# Designing a minibinder against archaeal Rpo11

A methionine on the short C-terminal tail of the target marked one end of the binding site. From there the site ran along the last helix to a hydrophobic patch where helices meet a sheet. The target was subunit Rpo11 of DNA-directed RNA polymerase from a Micrarchaeota archaeon, and the binder was a 90-residue protein with four helices.

Target sequence: MDVEIKLIKKEKTELEFEIAGADPTIPELLVEKLNEAAGVEDAAYKVEHPIVGSPRIYVKVKRGDPVAAVEKAAESLGKEIGELRKSVSGMKA

Starting binder: QRRRAARDFGALLELIYELLVRIGDDELARRVFAQAGRLGPAFRSRIRAARRNVAASRADAKERQEEALESFDEYADAVDLFLAAIRRLR

A model of the two together, with the target as the first chain:
Amino acid sequence: MDVEIKLIKKEKTELEFEIAGADPTIPELLVEKLNEAAGVEDAAYKVEHPIVGSPRIYVKVKRGDPVAAVEKAAESLGKEIGELRKSVSGMKA
Amino acid sequence: QRRRAARDFGALLELIYELLVRIGDDELARRVFAQAGRLGPAFRSRIRAARRNVAASRADAKERQEEALESFDEYADAVDLFLAAIRRLR
């Protein structure tokens, strides 16, 4: 599975990009994490072209680098998925 | 091997919680509920709905556990690939 990012807009406090090749759940979970982060003003998910478009993510931070905010959210998501996996692996079926 | 279809993450969590309740591991079920809630409040609502439907499940617990672990590995890999890609934007 190959993940590609197409940069749409990169400003001082705003970032917009498209994600291709990833399961659509990843953008959804990422936006959930971003909207819970204290330094994030807004994050949203949309598809610009319903037939051939890739998911597009917008994020605006109150201060700092929006790329760093996305990176931190993704790291947290990966850690939480790993914790869930570990819990499920301990299930005695 | 059954052909893998895309599954949403919420449905996966509902299945796992249902299986944990079915086998009677209350401690693990509470842990999974808390872990799912940290991912997002919508997942708490989905698991709560699954609790109401647990008696209808006929899933093979071992087979479903193995499928879930594979799915978690796929999501983890996707997150890792995304991390590598987003870091190149710095």
């Amino acid at each position: 599975m190959d993940v590609e990012i197409k940069l749409i807009k990169k400003e001082k406090t705003e970032l917009e990009f498209e994600i291709a090749g990833a399961d659509p759940t990843i953008p959804e979970l990422l936006v959930e994490k971003l909207n819970e982060a204290a330094g994030v003003e807004d994050a949203a998910y949309k598809v610009e072209h319903p037939i051939v478009g890739s998911p597009r993510i917008y994020v605006k931070v109150k201060r700092g680098d929006p790329v760093a905010a996305v990176e931190k959210a993704a790291e947290s998501l990966g850690k939480e998925i790993g914790e869930l996996r570990k819990s499920v692996s301990g299930m005695k079926a | 091997q059954r052909r893998r279809a895309a599954r949403d993450f919420g449905a996966l969590l509902e299945l796992i919680y249902e299986l944990l309740v079915r086998i009677g591991d209350d401690e693990l079920a509470r842990r999974v509920f808390a872990q799912a809630g940290r991912l997002g409040p919508a997942f708490r609502s989905r698991i709560r709905a699954a609790r109401r439907n647990v008696a209808a499940s006929r899933a093979d617990a071992k087979e479903r556990q193995e499928e879930a672990l594979e799915s978690f590995d796929e999501y983890a890999d996707a997150v890792d690939l995304f991390l590598a890609a987003i870091r190149r934007l710095r």

Every structure and outcome here came from computation, and none was checked by experiment. Each variant was made from the working design, the best one so far, and compared with it.

## Q1S, L39I and F72L

In the binder, Q1 had no lasting target contact. L39, on helix 2, lay against target E80, and F72, on helix 4, covered target L84, R85 and V88. With these replacements included, the binder was predicted to outbind the starting design.

S1 stayed free and L72 kept the phenylalanine's partners, while I39 added target L29, I81 and L84. The branched isoleucine may have fitted better between the target's helices, though its share of the gain was not isolated. This became the working design.

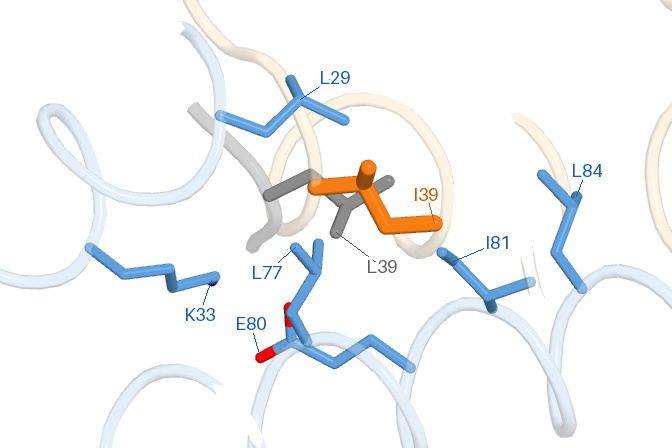
L39I near target L29, E80, I81 and L84, with the old side chain gray, the new one orange and target residues blue. Only one of the repeated predictions is pictured each time, with dashes for its possible hydrogen bonds; the text follows the consensus of the predictions, so the two can differ.

## D73Q, F82L and R87Y

Binder D73 and R87 formed salt bridges, the first with target R85 and the second with E71 and E75. F82 sat among target V3, I5, F17, I19, L30, V70 and A74. The variant came out as a likely poorer binder than the working design.

Q73 offered only a hydrogen bond, Y87 merely leaned on target E71, and L82 reached just V3, I5 and I19. Lost charge pairing and an underfilled pocket were both plausible causes.

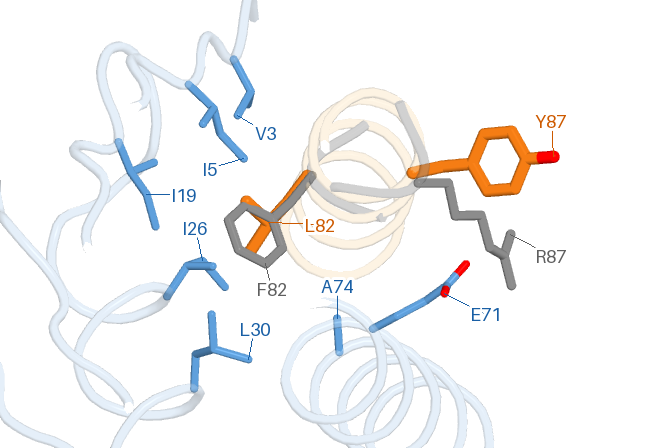
F82L and R87Y with target V3, I5, I19 and E71.

## L20K, A42Y and Q65F

Binder L20 rested on the tail methionine, target M91, and A42 grazed target E32. Q65 hydrogen-bonded to the target backbone at V88 and M91. In the prediction, this variant performed far worse than the working design.

K20 hardly reached the methionine and Y42 found no stable partner. F65 lay against target V88 and M91, but a phenyl ring cannot replace an amide's hydrogen bonds, which may have contributed.

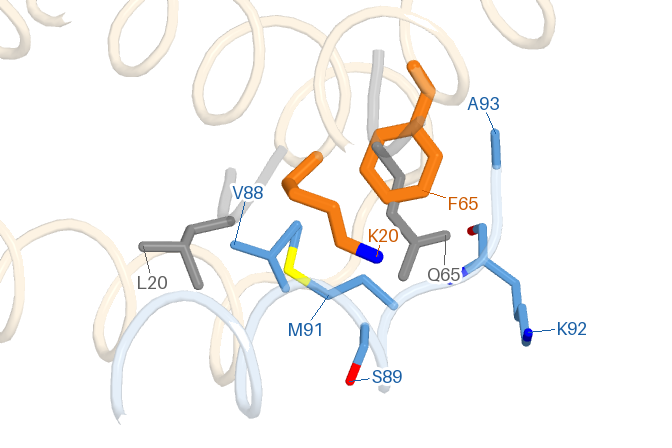
Q65F and L20K beside target V88, S89 and M91.

## F9L, L69F and F82I

Binder F9 touched target T25 and L29, L69 spanned R85, V88 and S89, and F82 occupied the hydrophobic pocket. Carrying these replacements, the binder was expected to underperform the working design.

L9 kept only target T25 and F69 only V88. I82 met V3, I19 and I26 but gave up F17, L30, V70 and A74. All the new side chains were hydrophobic, so shape was probably the difficulty.

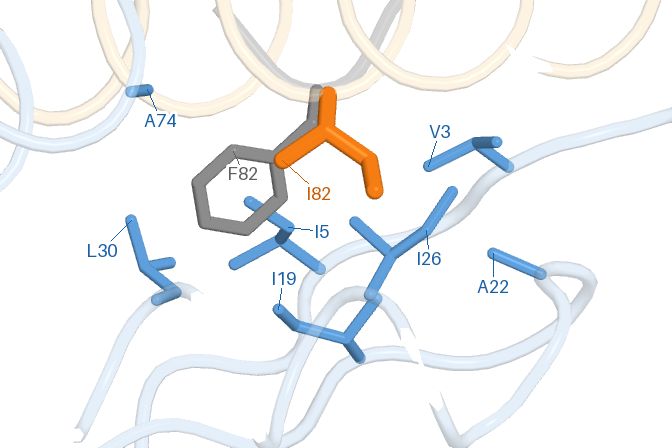
F82I among target V3, I19, I26 and L30.

## I23L, I39K and L89I

Binder I23 touched target M91, I39 lay among L29, E80, I81 and L84, and L89 met L7 and V67. The model made this a likely weaker binder than the working design.

L23 added target K92 and A93, and I89 added a backbone hydrogen bond to K10. K39, however, left its hydrophobic seat for a salt bridge with target E32, probably a poor trade.

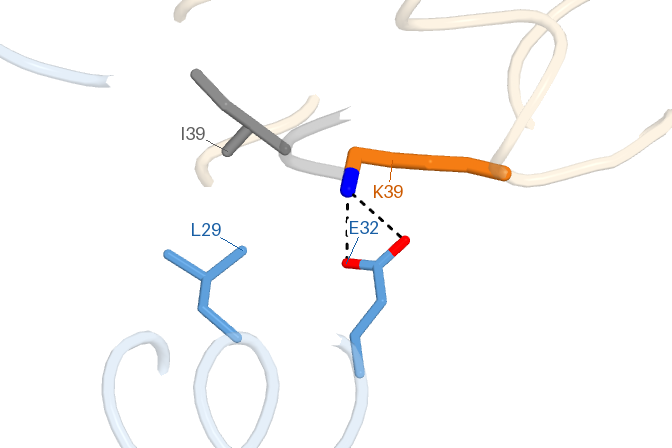
I39K near target L29 and E32, with the old binder laid onto the new pose.

## A5L, Q65K and F82H

Binder A5 had no lasting contact, Q65 bonded to the target backbone at V88 and M91, and F82 reached across the pocket to F17, L30 and V70. Against the target, this variant was predicted to perform far better than the working design.

L5 remained free. K65 hydrogen-bonded to the backbone of target S89 and M91, and a positive charge generally suits the exposed carbonyls at a helix's C-terminal end. H82 took a different seat, against target V3, I19, I26 and P27, where a smaller, polar ring may have been comfortable. The credit could not be divided, and all three were carried forward.

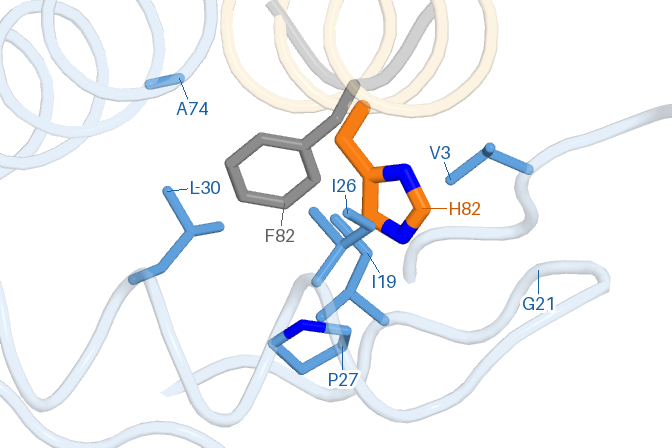
F82H beside target V3, I19, I26 and P27.

## Q35F, I86N and R88M

Binder Q35 hydrogen-bonded to target S87 and the backbone of E83. I86 nestled against target I19, V70 and E71, and R88 bonded to the backbone of V3. With these changes, predicted binding fell far below that of the working design.

F35 touched target E80 and L84 without hydrogen bonds, N86 only skimmed the hydrophobic patch, and M88 had no lasting contact. Each new side chain seemed mismatched to the chemistry facing it.

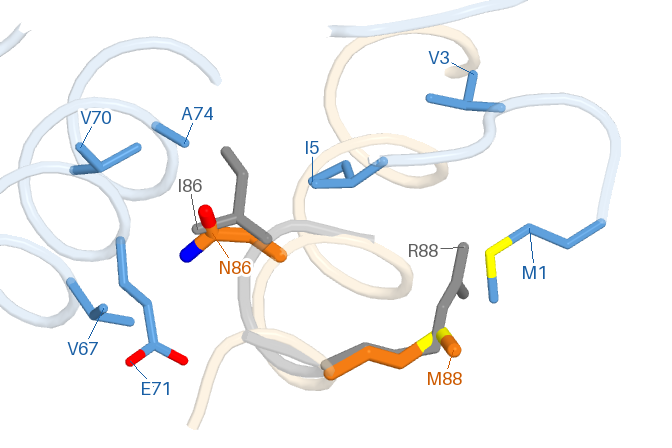
I86N and R88M near target V3, I5, V70 and E71.

## R38L, Y75R and L83Y

Binder R38 made a backbone hydrogen bond with target K33, Y75 hydrogen-bonded to D23, and L83 lay over E71, A74 and E75. The result was likely a much poorer binder than the working design.

Locally, little looked amiss. L38 kept the backbone bond, R75 formed a salt bridge with target D23, and Y83 added a hydrogen bond to E75. Binder R87 lost its bridge to that glutamate, perhaps displaced by the tyrosine, but the contacts hardly explained so large a drop.

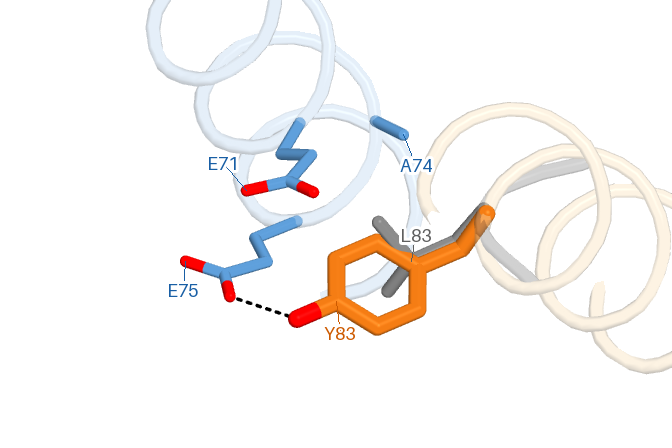
L83Y over target E71, A74 and E75.

## L20A

Binder L20, on helix 1, rested against target M91. With this single replacement, the variant was computed to perform better than the working design.

A20 scarcely touched the methionine. Elsewhere, binder F9 gained target L29, I16 gained L84 and Y75 gained T25, while binder L28 and V32 lost contacts. Removing bulk may have let helix 1 settle differently. L20A joined the working design.

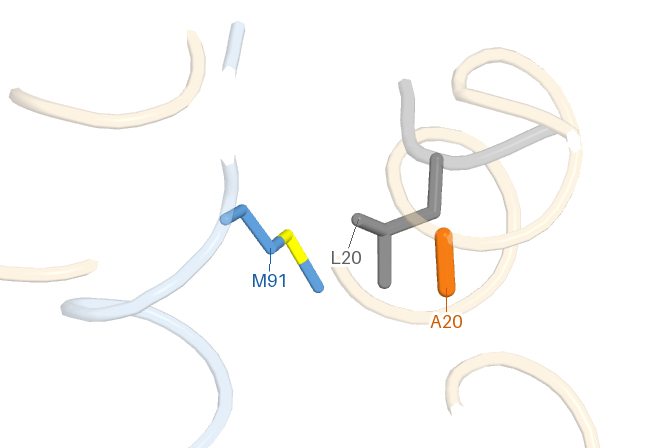
L20A beside target M91.

## R38H

Binder R38 leaned on target E80 as well as making its backbone bond with K33. With histidine there, the binder was predicted to fall far short of the working design.

H38 held no stable contact, and neighboring I39 lost target I81 and L84. The arginine's length and positive charge probably helped seat helix 2 on this acidic surface, which would also fit the outcome of the variant containing R38L.

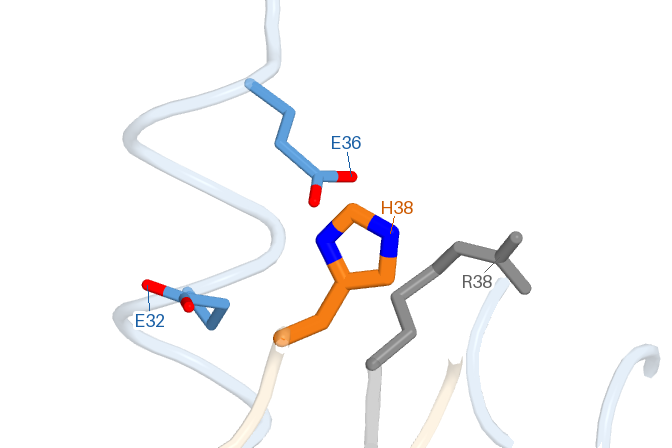
R38H near target E32 and E36, with the old binder laid onto the new pose.

## V32L, I39L and A61V

Binder V32 brushed target L84, S87 and M91, A61 brushed A93, and I39 sat against E80, I81 and L84. This combination was modelled as a poorer binder than the working design.

L32 stayed marginal and V61 made firmer contact with target A93, but L39 lost I81. That agreed with the earlier hint favoring isoleucine, again without isolating it.

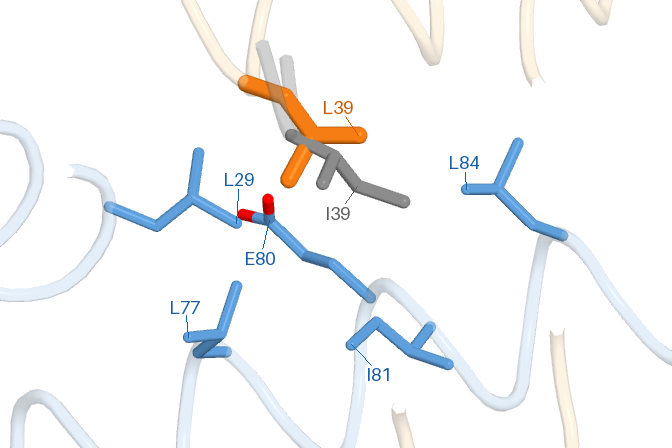
I39L among target E80, I81 and L84.

## R31Y

Binder R31, on helix 2, only grazed target S87. The tyrosine variant performed far worse than the working design in the prediction.

Y31 settled on target L84, while binder Q35 lost both that leucine and its hydrogen bond to S87. Binder R38 also lost its backbone bond to target K33. The ring apparently won its contact by disturbing the rest of the helix.

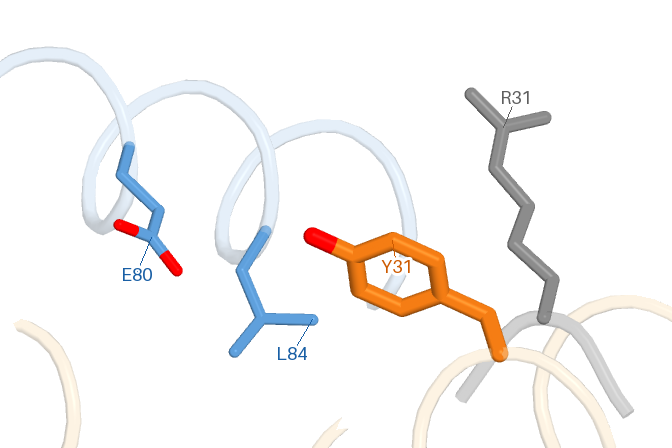
R31Y near target E80 and L84, with the old binder laid onto the new pose.

## A85G, R87L and L89I

Binder A85 touched target V3 and I5, and R87 formed a salt bridge with E75. L89 reached target I5, L7, L15, F17 and V67, with a backbone bond to K10. With these replacements, the binder was expected to trail the working design.

G85 nearly lost contact, L87 could not pair with the glutamate, and I89 gave up target L7, L15 and K10. Glycine also tends to destabilize helices, so any of the changes could have contributed.

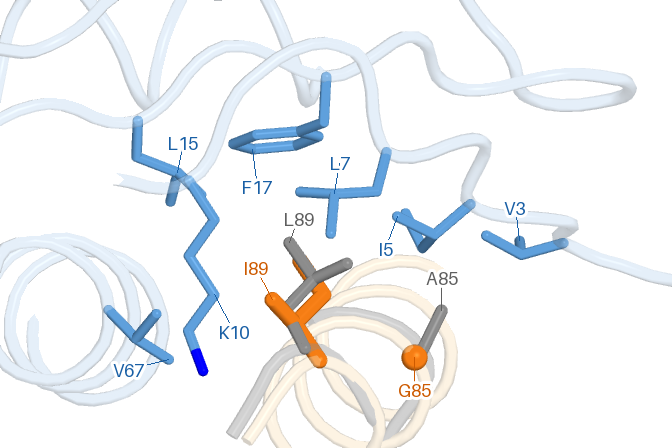
L89I and A85G against target V3, I5, L7, L15 and F17.

## R31Q, A36Y and R90Q

Binder R31 skimmed target S87, A36 had no lasting contact, and R90 formed a salt bridge with E71. The variant emerged as a likely much weaker binder than the working design.

Q90 reduced the bridge to a hydrogen bond, though it also touched target V67. Q31 bonded to target S87 and Y36 covered L84, and binder Q35 lost both partners. As with R31Y, competition with Q35 was a possible cause.

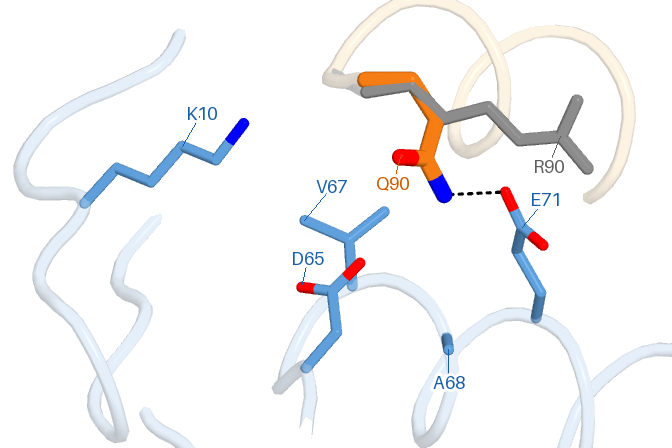
R90Q near target V67 and E71.

## L69T, H82Y and R88Q

Binder L69 spanned target R85, V88 and S89, H82 sat against V3, I19, I26 and P27, and R88 grazed V3 and I5. Against the target, this variant was computed to do far worse than the working design.

Y82 kept the histidine's partners and added hydrogen bonds to the backbone of target G21 and D23. T69, though, scarcely reached V88, and Q88 lost contact. The missing leucine may have outweighed the new bonds, or the larger ring may have been a strain.

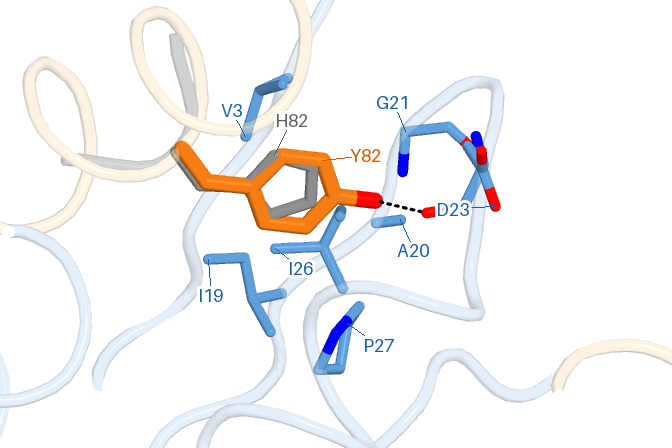
H82Y beside target I19, G21, D23, I26 and P27.

## F9Y, I23A and R58K

Binder F9 lay on target T25 and L29, I23 touched M91, and R58 had no lasting contact. With these changes, the binder was predicted to underperform the working design.

Y9 added target I81, A23 nearly let go of M91, and K58 stayed free. Binder Q35 again lost target L84 and S87. Thinner cover on the methionine or a shift of helix 2 could have been responsible.

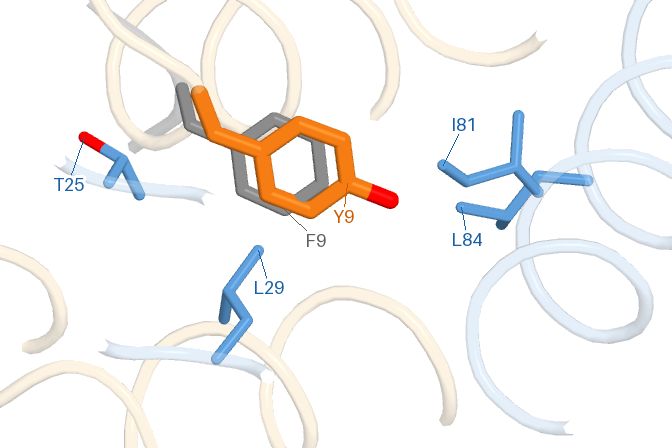
F9Y near target T25, L29 and I81.

## R58E

Binder R58, on helix 4, had no lasting contact with the target. Reversing its charge gave a likely far poorer binder than the working design.

E58 had no target partner either, although binder I39 lost target I81 and L84. Direct contacts at position 58 did not explain the result, and an effect on the binder's fold or on longer-range electrostatics was only a guess.

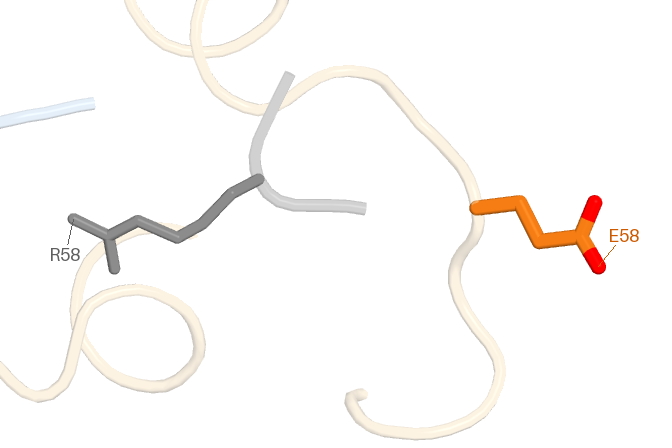
R58E, with the old binder laid onto the new pose and no target residue close enough to draw.

## G40S, A61P and H82F

Binder G40 brushed target L29, A61 brushed A93, and H82 lay against V3, I19, I26 and P27. In the model, this variant performed worse than the working design.

S40 and P61 remained peripheral, and F82 returned to target F17, I19, L30, V70 and A74. This was consistent with a preference for histidine, but a helical proline and the loss of a loop glycine could equally have been the cause.

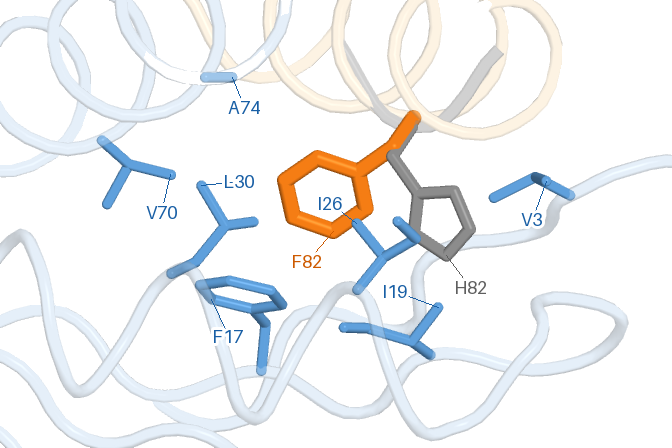
H82F among target F17, I19, L30, V70 and A74.

## R38F, A42R and L89V

Binder R38 engaged target K33 and E80, A42 grazed E32, and L89 reached I5, L7, L15, F17, V67 and the K10 region. With these replacements, expected binding was far weaker than for the working design.

R42 gained a salt bridge with target E32. F38 kept its backbone bond but lost E80, and the shorter V89 no longer reached L15, F17 or K10. Given the R38H result, losing that arginine was a leading suspect.

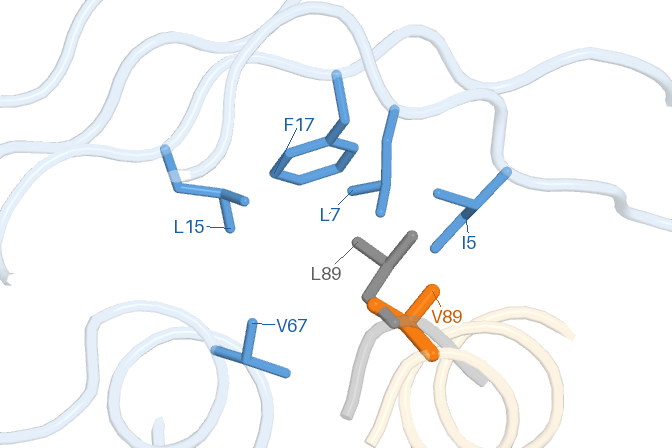
L89V near target I5, L7, L15, F17 and V67.

## The final design

The best design overall was the L20A variant, which also carried Q1S, A5L, L39I, Q65K, F72L and F82H. It was predicted to bind far better than the starting design, with a confidently modelled interface.

Final binder: SRRRLARDFGALLELIYELAVRIGDDELARRVFAQAGRIGPAFRSRIRAARRNVAASRADAKERKEEALESLDEYADAVDLHLAAIRRLR

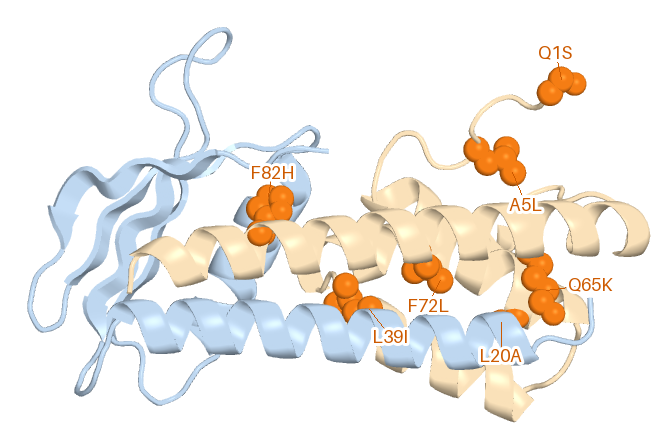
The final complex, with the target pale blue, the binder pale orange and side chains that differ from the start as orange spheres.

## What this target wants

The predictions favored a long helix 4 lying across the target's hydrophobic patch, with histidine at binder position 82, alanine at 85, isoleucine at 86 and a far-reaching leucine at 89. Leucines at 69 and 72 covered the target's last helix, and K65 bonded to the backbone at its end. Around these, binder D73 paired with target R85, and binder R87 and R90 with target E75 and E71. Most of these preferences rested on combined replacements.

On helix 2, the models favored a hydrogen-bonding glutamine at 35, arginine at 38 and isoleucine at 39. On helix 1, they favored alanine over leucine at 20, with binder L19 and I23 still covering target M91.

The clearest things to avoid, each tried alone, were histidine at binder position 38, tyrosine at 31 and glutamate at 58. More tentatively, the predictions disfavored neutralizing the salt bridges, putting polar side chains at 39 or 86, and adding contacts that displaced Q35.